Designing a minibinder against a DUF47 domain-containing protein

The target is a DUF47 domain-containing protein from Alphaproteobacteria.

Target sequence: MLMRLFRSLMPQDERFIERFCRHSENVVGGAMAFRDMLAGKASVEACYAELCRFEDAADEVTRETVTAIHRSFVTPFDRSQILDLSTALDDTIDLMKEAGRRIRRYDVAFTPQMRDMAECALRATIEIRDAMPLLGAIQSNVSRLSQMQRQVRAAESEADDLLDAGLRALFEGTSSAGHKLTVEKVYDLVESVVDRCEDVADVIEGIVIEQV

Starting binder sequence: MNRKERKAVKRQIREAVRAFKQQLFEGLYFLEQMGVPVTNEMLRKIYDFTQEELKRLLKTFDEYVEREARR

Computed backbone of the complex, before any changes:
Amino acid sequence: MLMRLFRSLMPQDERFIERFCRHSENVVGGAMAFRDMLAGKASVEACYAELCRFEDAADEVTRETVTAIHRSFVTPFDRSQILDLSTALDDTIDLMKEAGRRIRRYDVAFTPQMRDMAECALRATIEIRDAMPLLGAIQSNVSRLSQMQRQVRAAESEADDLLDAGLRALFEGTSSAGHKLTVEKVYDLVESVVDRCEDVADVIEGIVIEQV
Amino acid sequence: MNRKERKAVKRQIREAVRAFKQQLFEGLYFLEQMGVPVTNEMLRKIYDFTQEELKRLLKTFDEYVEREARR
């Protein structure tokens, strides 16, 4: 009640940015759960349950943003770009949840490369989260937003190198075709998560370009 | 073609090559289940081939986009 009243008194521009901050915090939470799953830091079932909780929270923020687009007279930047950013954030954590759902059904040991790729995804989501407050003053923050883009692309490039190394090791090993197929499916899912993180950064870059 | 459209096309190319590779491996998995010998060298060659073709397709698309941008 009191927190809802406080939020309703914020300027509309700040409320959209506040929603992006909350949205991206849930994406970071999802990325931590996903990383913990692949790193073996907790049971796969516990990590999946946590991933579902963060996805549920992010989904609620998406609904708030969509509703607010229709009801707000003033927005911090173009309404289509607000929707694009909200969608990109939602797609990222949705994919983490779907990847986690599929991965928990496979009975394979996770590789160090899978863990390290999930760390790349987590670092990318942290960069994206730290960029959300900067969207309140894009023209003042062009350099810092460009740095975020470069860091997310670097994380994606590192994940790509890890994928190549992991797949090479897999196909140099003596495991069965069935094992190789299954492990490759896990690598594909993890790579897809990292790729979606880069999509969020690309949407932000598009917003920045139109503001300057 | 804008950057968003270019990335979407590249994603489609990657997904298509990935799906093709996975179908080949599923076929080899089926043969292995039947008792047909499937060697690690066969699996590695299929992986190497599909990765090289993916690189070639992405490069071809990048060169196409660059030529169209110069018109």

All structures here are predicted, and every effect on binding is computed from them rather than measured.

Q: Is R18P/Q51L expected to increase the affinity of the starting binder for the target?

A: No; a large decrease is expected. Arg18, in the binder's first helix, forms salt bridges with the target's Asp188 and Glu191, while Gln51, in its second helix, only grazes target Asp164. The variant cannot be placed reliably on the target, so its contacts are unknown. Proline removes the charge and tends to break helices, making it the likelier cause, though neither substitution is tested alone. The starting binder remains the reference, the design to beat.

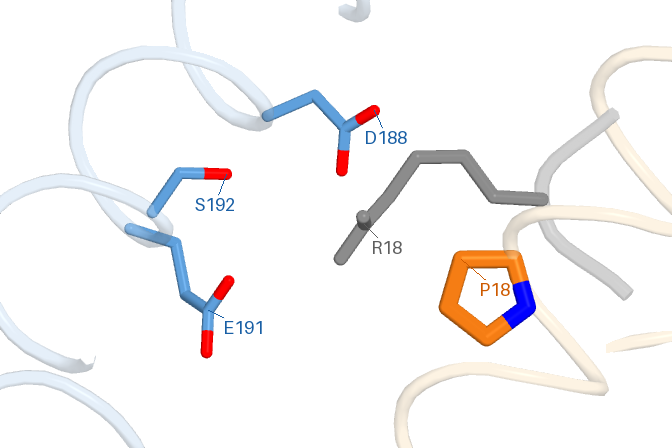
R18P near target Asp188, Glu191 and Ser192, with the old side chain in gray, the new one in orange and target residues in blue. Throughout, dashed lines are the polar contacts of just the one model drawn; the description keeps to bonds found in a majority of the models.

Q: What is the verdict on R11L/E32K?

A: Strongly detrimental, by prediction. In the reference, binder Arg11 pairs with the target's Asp195 and Asp199, and binder Glu32 hydrogen-bonds to the backbone of target Ala177. Again no dependable binding position emerges. Leucine cannot form salt bridges and lysine reverses the charge at position 32, so either could be responsible. Neither is kept.

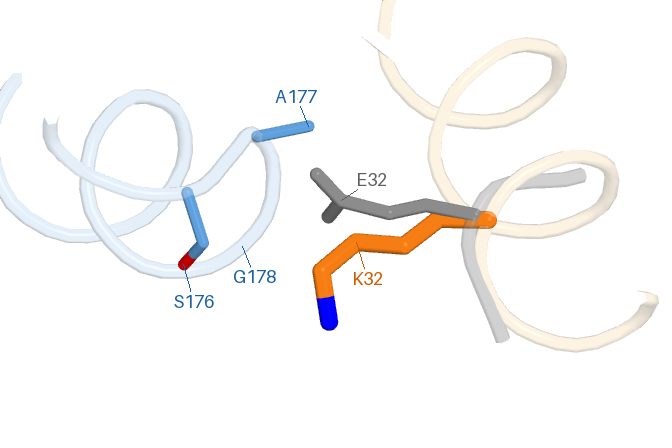
E32K, with the variant laid onto the earlier design's pose, near target Ser176, Ala177 and Gly178.

Q: Can the K7G/Q22K variant out-bind the reference?

A: No, it is predicted to tie. Glycine gives up the salt bridges from binder Lys7 to the target's Glu198, Asp199 and Asp202. Binder Gln22 touches target Leu181 and hydrogen-bonds to Asp188, whereas Lys22 forms salt bridges with Asp188 and Glu191. The binder shifts on the target, and gains and losses may cancel. The reference is unchanged.

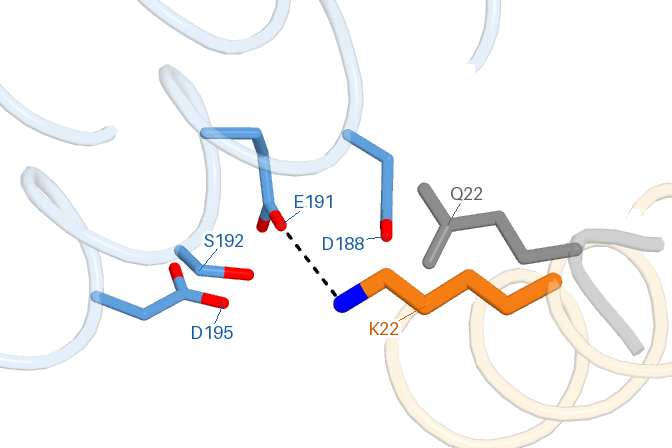
Q22K, with the old binder laid onto the new pose, near target Asp188, Glu191, Ser192 and Asp195.

Q: Is K7L expected to raise affinity?

A: Yes, an increase is expected. Leu7 trades the lysine's salt bridges for packing against target Asp202, and the binder settles into a different position. Its Arg3 now rests on target Glu205, and its Lys4 and Glu15 pair with target Asp84 and Arg196, respectively. Some contacts are lost, including the bridge from binder Arg11 to target Asp195, so the benefit may come from the new fit as a whole. The K7L design becomes the reference.

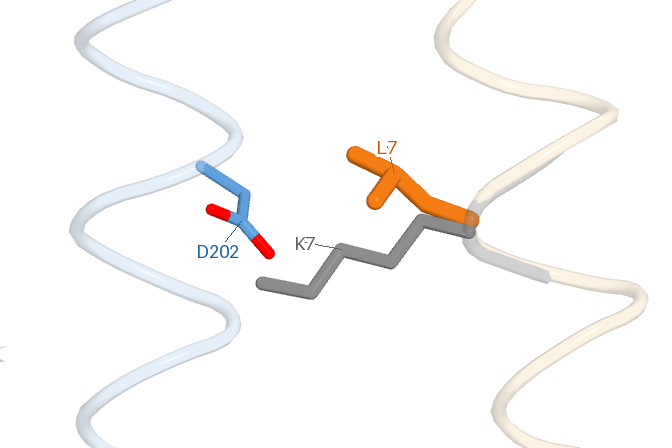
K7L, with the old binder laid onto the new pose, beside target Asp202.

Q: Verdict on Y29R?

A: Highly beneficial, as modelled. At this position late in the first helix, both tyrosine and arginine lie against target Leu181, and arginine also comes close to the like charge of target Lys185. These local contacts do not explain so large a gain. Elsewhere, binder Gln22 gains packing with target Asp188, and binder Tyr47 a hydrogen bond to target Asp164, which may reflect better seating of both helices. Y29R is carried forward.

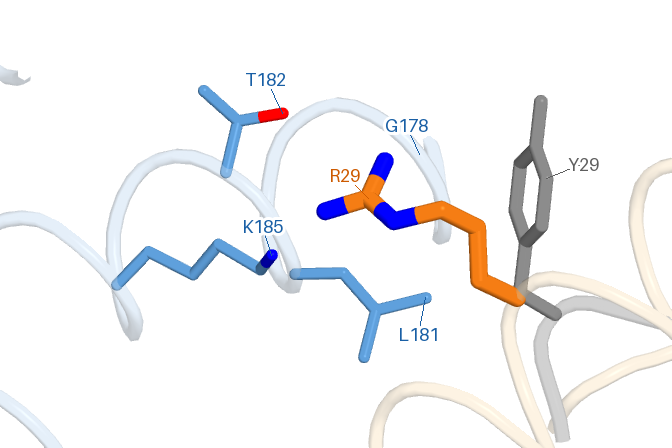
Y29R with target Gly178, Leu181, Thr182 and Lys185.

Q: Can N40Q/Y47H bind more tightly than the new reference?

A: No, it falls short in the prediction. Binder Asn40, in the second helix, hydrogen-bonds to the target's Lys180 and to the backbone of Phe171 and Gly173. The longer glutamine keeps the backbone bonds but loses Lys180. Binder His47 preserves the tyrosine's contacts with target Asp164 and Leu167 but no longer reaches Phe171. Either loss could matter, and both substitutions are dropped.

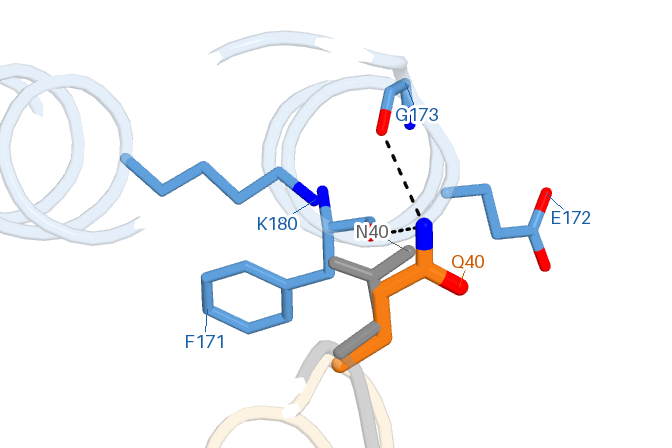
N40Q with target Phe171, Glu172, Gly173 and Lys180.

Q: Is E26L/L28V expected to strengthen binding?

A: No; much weaker binding is expected. Leu26 loses the salt bridge that binder Glu26 makes with target Lys185, while Val28 sits more closely against target Leu181 than leucine does. The Gln22 and Tyr47 contacts that arrived with Y29R also vanish. The lost charge pair and valine's modest helix propensity are both plausible causes. The reference stands.

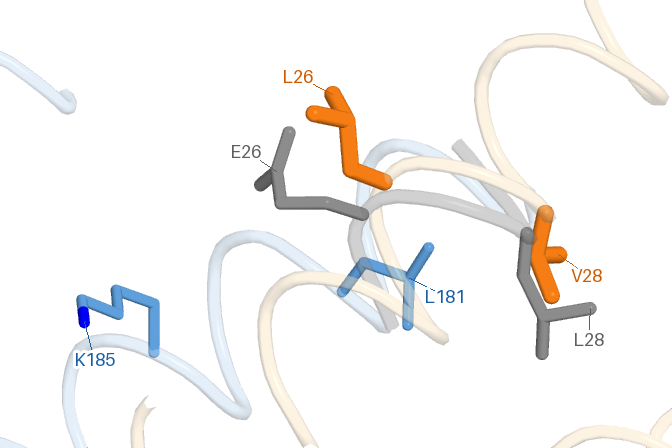
E26L/L28V with target Leu181 and Lys185.

Q: What is the verdict on L7I?

A: Detrimental, according to the prediction. Isoleucine still touches target Asp202 and adds Val203, but binder Arg3 loses its hydrogen bond to the Asp202 backbone. A side chain that branches next to the backbone may seat this end of the helix less well, even while it touches more of the target. Leu7 stays.

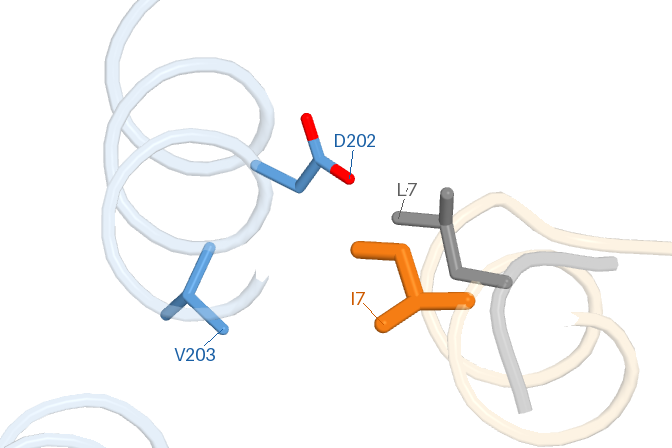
L7I with target Asp202 and Val203.

Q: Can the N40Y variant out-bind the reference?

A: No, it is predicted to fall far short. Tyrosine leans on the target's Phe171 and Glu172 but makes none of the hydrogen bonds of binder Asn40. Farther along the helix, Tyr47 loses its bond to target Asp164, and Asp48 its salt bridge with target Arg168. Aromatic bulk appears a poor substitute for a small, well-placed amide, and Asn40 is retained.

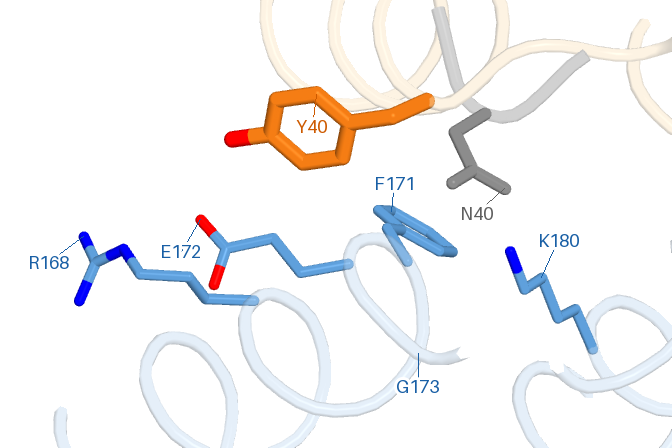
N40Y with target Arg168, Phe171, Glu172, Gly173 and Lys180.

Q: Is K4R/V38I expected to increase affinity?

A: No; a decrease is expected. Binder Arg4 keeps the lysine's salt bridge to target Asp84 and adds packing, and Ile38, in the binder's loop, meets target Ala177 just as valine does. Elsewhere, binder Asn40 loses its bond to target Gly173, and binder Asp48 its bridge to target Arg168. The larger side chains may nudge the second helix, but the cause is unclear. Neither is adopted.

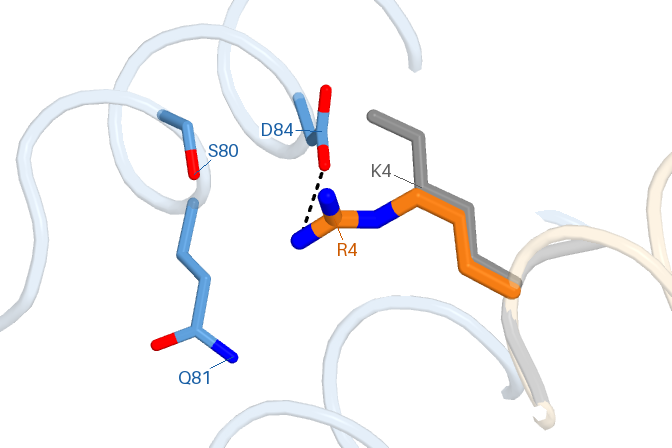
K4R with target Ser80, Gln81 and Asp84.

Q: Verdict on R14K/F25Y?

A: Beneficial, as computed. Binder Arg14 has no consistent partner, whereas Lys14 pairs with target Asp195, which also regains binder Arg11 and lets go of binder Arg18. Tyr25 keeps the phenylalanine's packing against the target's Leu181 and Glu184, though not Phe171. Better charge pairing around Asp195 is a reasonable explanation, but the effects of the substitutions cannot be separated. Both enter the reference.

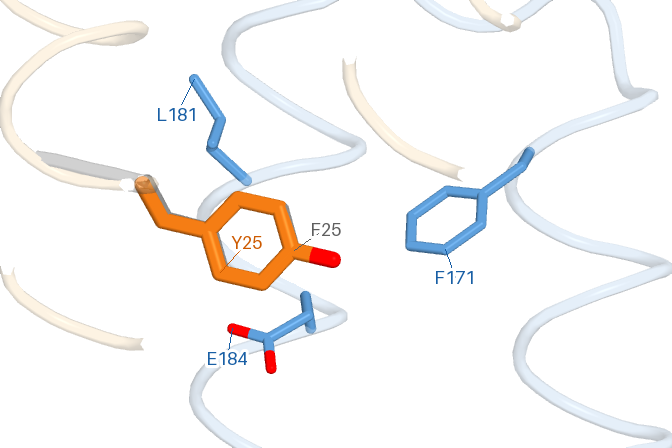
F25Y with target Phe171, Leu181 and Glu184.

Q: Can E32W/L43P bind better than this reference?

A: No, its predicted binding is far weaker. Trp32 rests against target Gly178, which binder Glu32 only brushes, and Pro43 touches the same target residues as leucine: Phe171, Lys180 and Leu181. However, binder Arg11 and Lys14 lose their bridges to target Asp195. Proline may distort the second helix and unsettle distant contacts, although tryptophan could contribute too. The design is set aside.

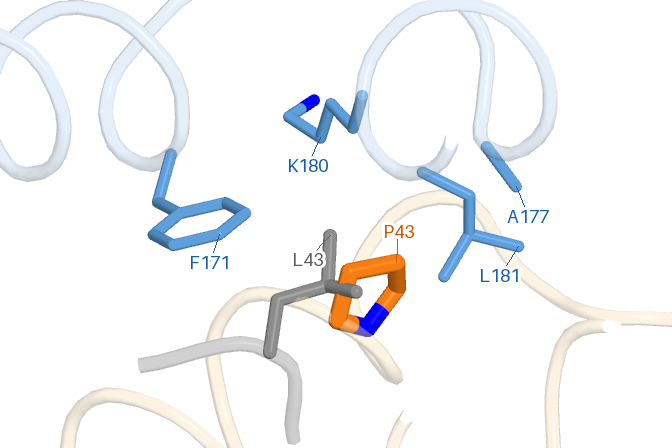
L43P with target Phe171, Ala177, Lys180 and Leu181.

Q: Is E15D/Q51K expected to raise affinity?

A: Yes, an increase is expected. Binder Gln51 makes no lasting contact, while Lys51 forms salt bridges with the target's Asp160 and Asp164. Shortening binder Glu15 to aspartate gives up a bridge to target Arg196 but also ends a close approach to the like charge of Asp195. Both substitutions may suit this acidic surface, and they are carried forward together.

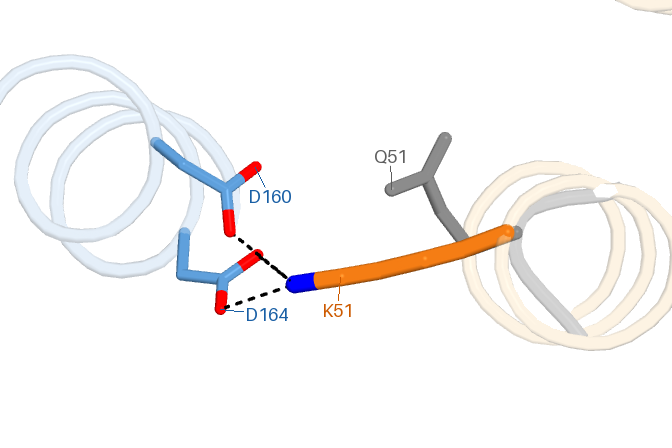
Q51K with target Asp160 and Asp164.

Q: What is the verdict on R44N?

A: Neutral, by prediction. Binder Arg44 hardly reaches target Phe171, whereas Asn44 packs against it, as binder Tyr25 now does too. The added contact brings no evident advantage, so the reference keeps Arg44.

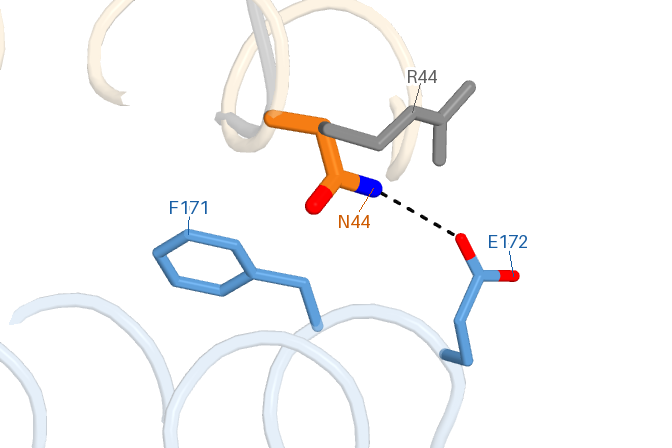
R44N with target Phe171 and Glu172.

Q: Can the R3Y/E26Q variant out-bind the reference?

A: No, the computed result is a tie. Like binder Arg3, Tyr3 hydrogen-bonds to the backbone of target Asp202 and lies across Glu205, Gly206 and Ile209, though it lacks the salt bridge to Glu205. Binder Glu26 by now only skims target Lys185, and Gln26 has no stable partner. Packing may matter more than charge at position 3. Neither substitution is taken up.

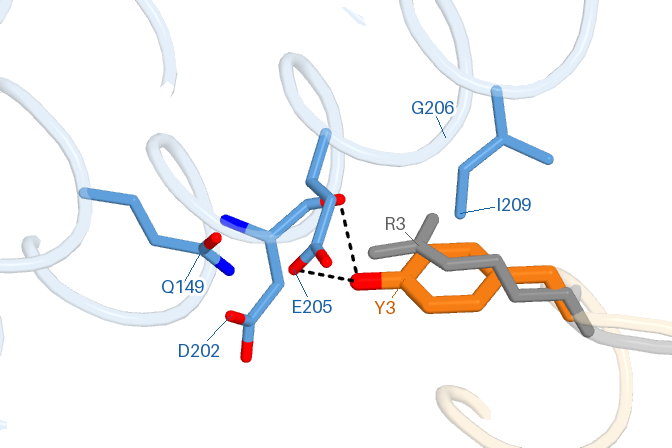
R3Y with target Gln149, Asp202, Glu205, Gly206 and Ile209.

Q: Is L43N expected to strengthen binding?

A: No; a large drop is expected. Binder Leu43 nestles among the target's Phe171, Lys180 and Leu181, while asparagine reaches only Phe171. Despite new contacts nearby, binder Arg3 loses target Ile209, and binder Arg11 and Lys14 lose target Asp195, as they do with E32W/L43P. This suggests that a hydrophobic, helix-favoring residue here helps hold the whole binder in register. Leu43 stays.

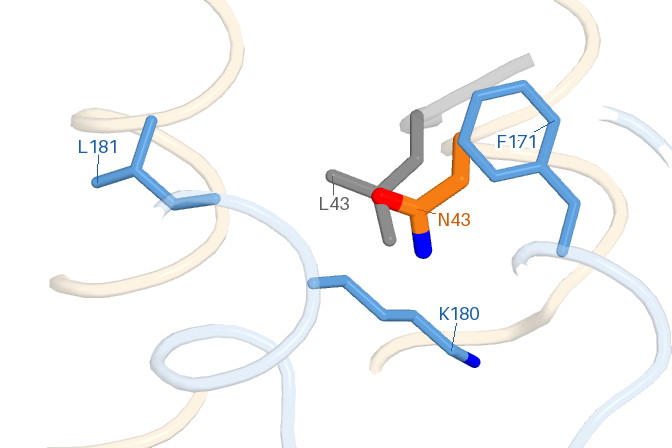
L43N with target Phe171, Lys180 and Leu181.

Q: Which design is best overall?

A: The one carrying K7L/R14K/E15D/F25Y/Y29R/Q51K. It is predicted to bind far better than the starting binder, and its interface is modelled with confidence.

Final sequence: MNRKERLAVKRQIKDAVRAFKQQLYEGLRFLEQMGVPVTNEMLRKIYDFTKEELKRLLKTFDEYVEREARR

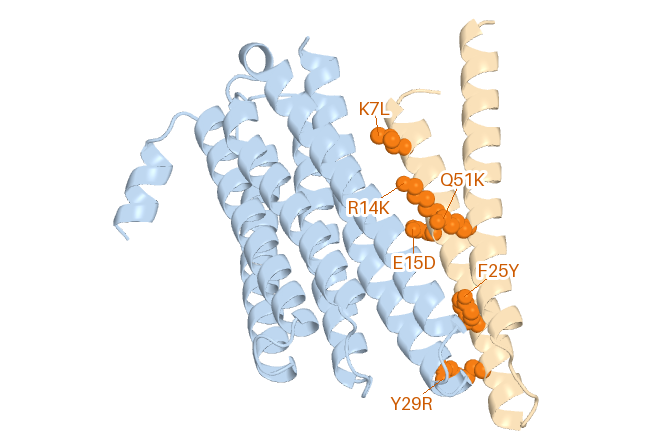
The whole final complex, with the target in pale blue, the binder in pale orange and the side chains that differ from the start as orange spheres.

Q: What does this target want from a binder?

A: The predictions favor positive side chains along the target's acidic helices. Binder Lys4 meets target Asp84, Arg11 and Lys14 share Asp195, Arg18 and Lys21 cover the patch of Glu184, Asp188 and Glu191, and Lys51 reaches Asp160 and Asp164. Charge is not preferred everywhere: at binder position 7, leucine does better than lysine or isoleucine, and position 3 seems to accept either arginine or tyrosine lying along the target's helix.

Around the target's Phe171, Lys180 and Leu181, the predictions favor a hydrophobic leucine at binder position 43, a compact, hydrogen-bonding asparagine at 40, and arginine over tyrosine at 29. The binder's Tyr25 and Tyr47 supply aromatic packing nearby, and its Gln22 adds hydrogen bonds.

The predictions argue against a bulky ring at 40 and a small polar residue at 43. On the less certain evidence of paired substitutions, they also disfavor proline in either helix and loss of the arginines at 11 and 18. Extra contact at a single position does not guarantee a predicted gain, since it can come with losses elsewhere in the interface.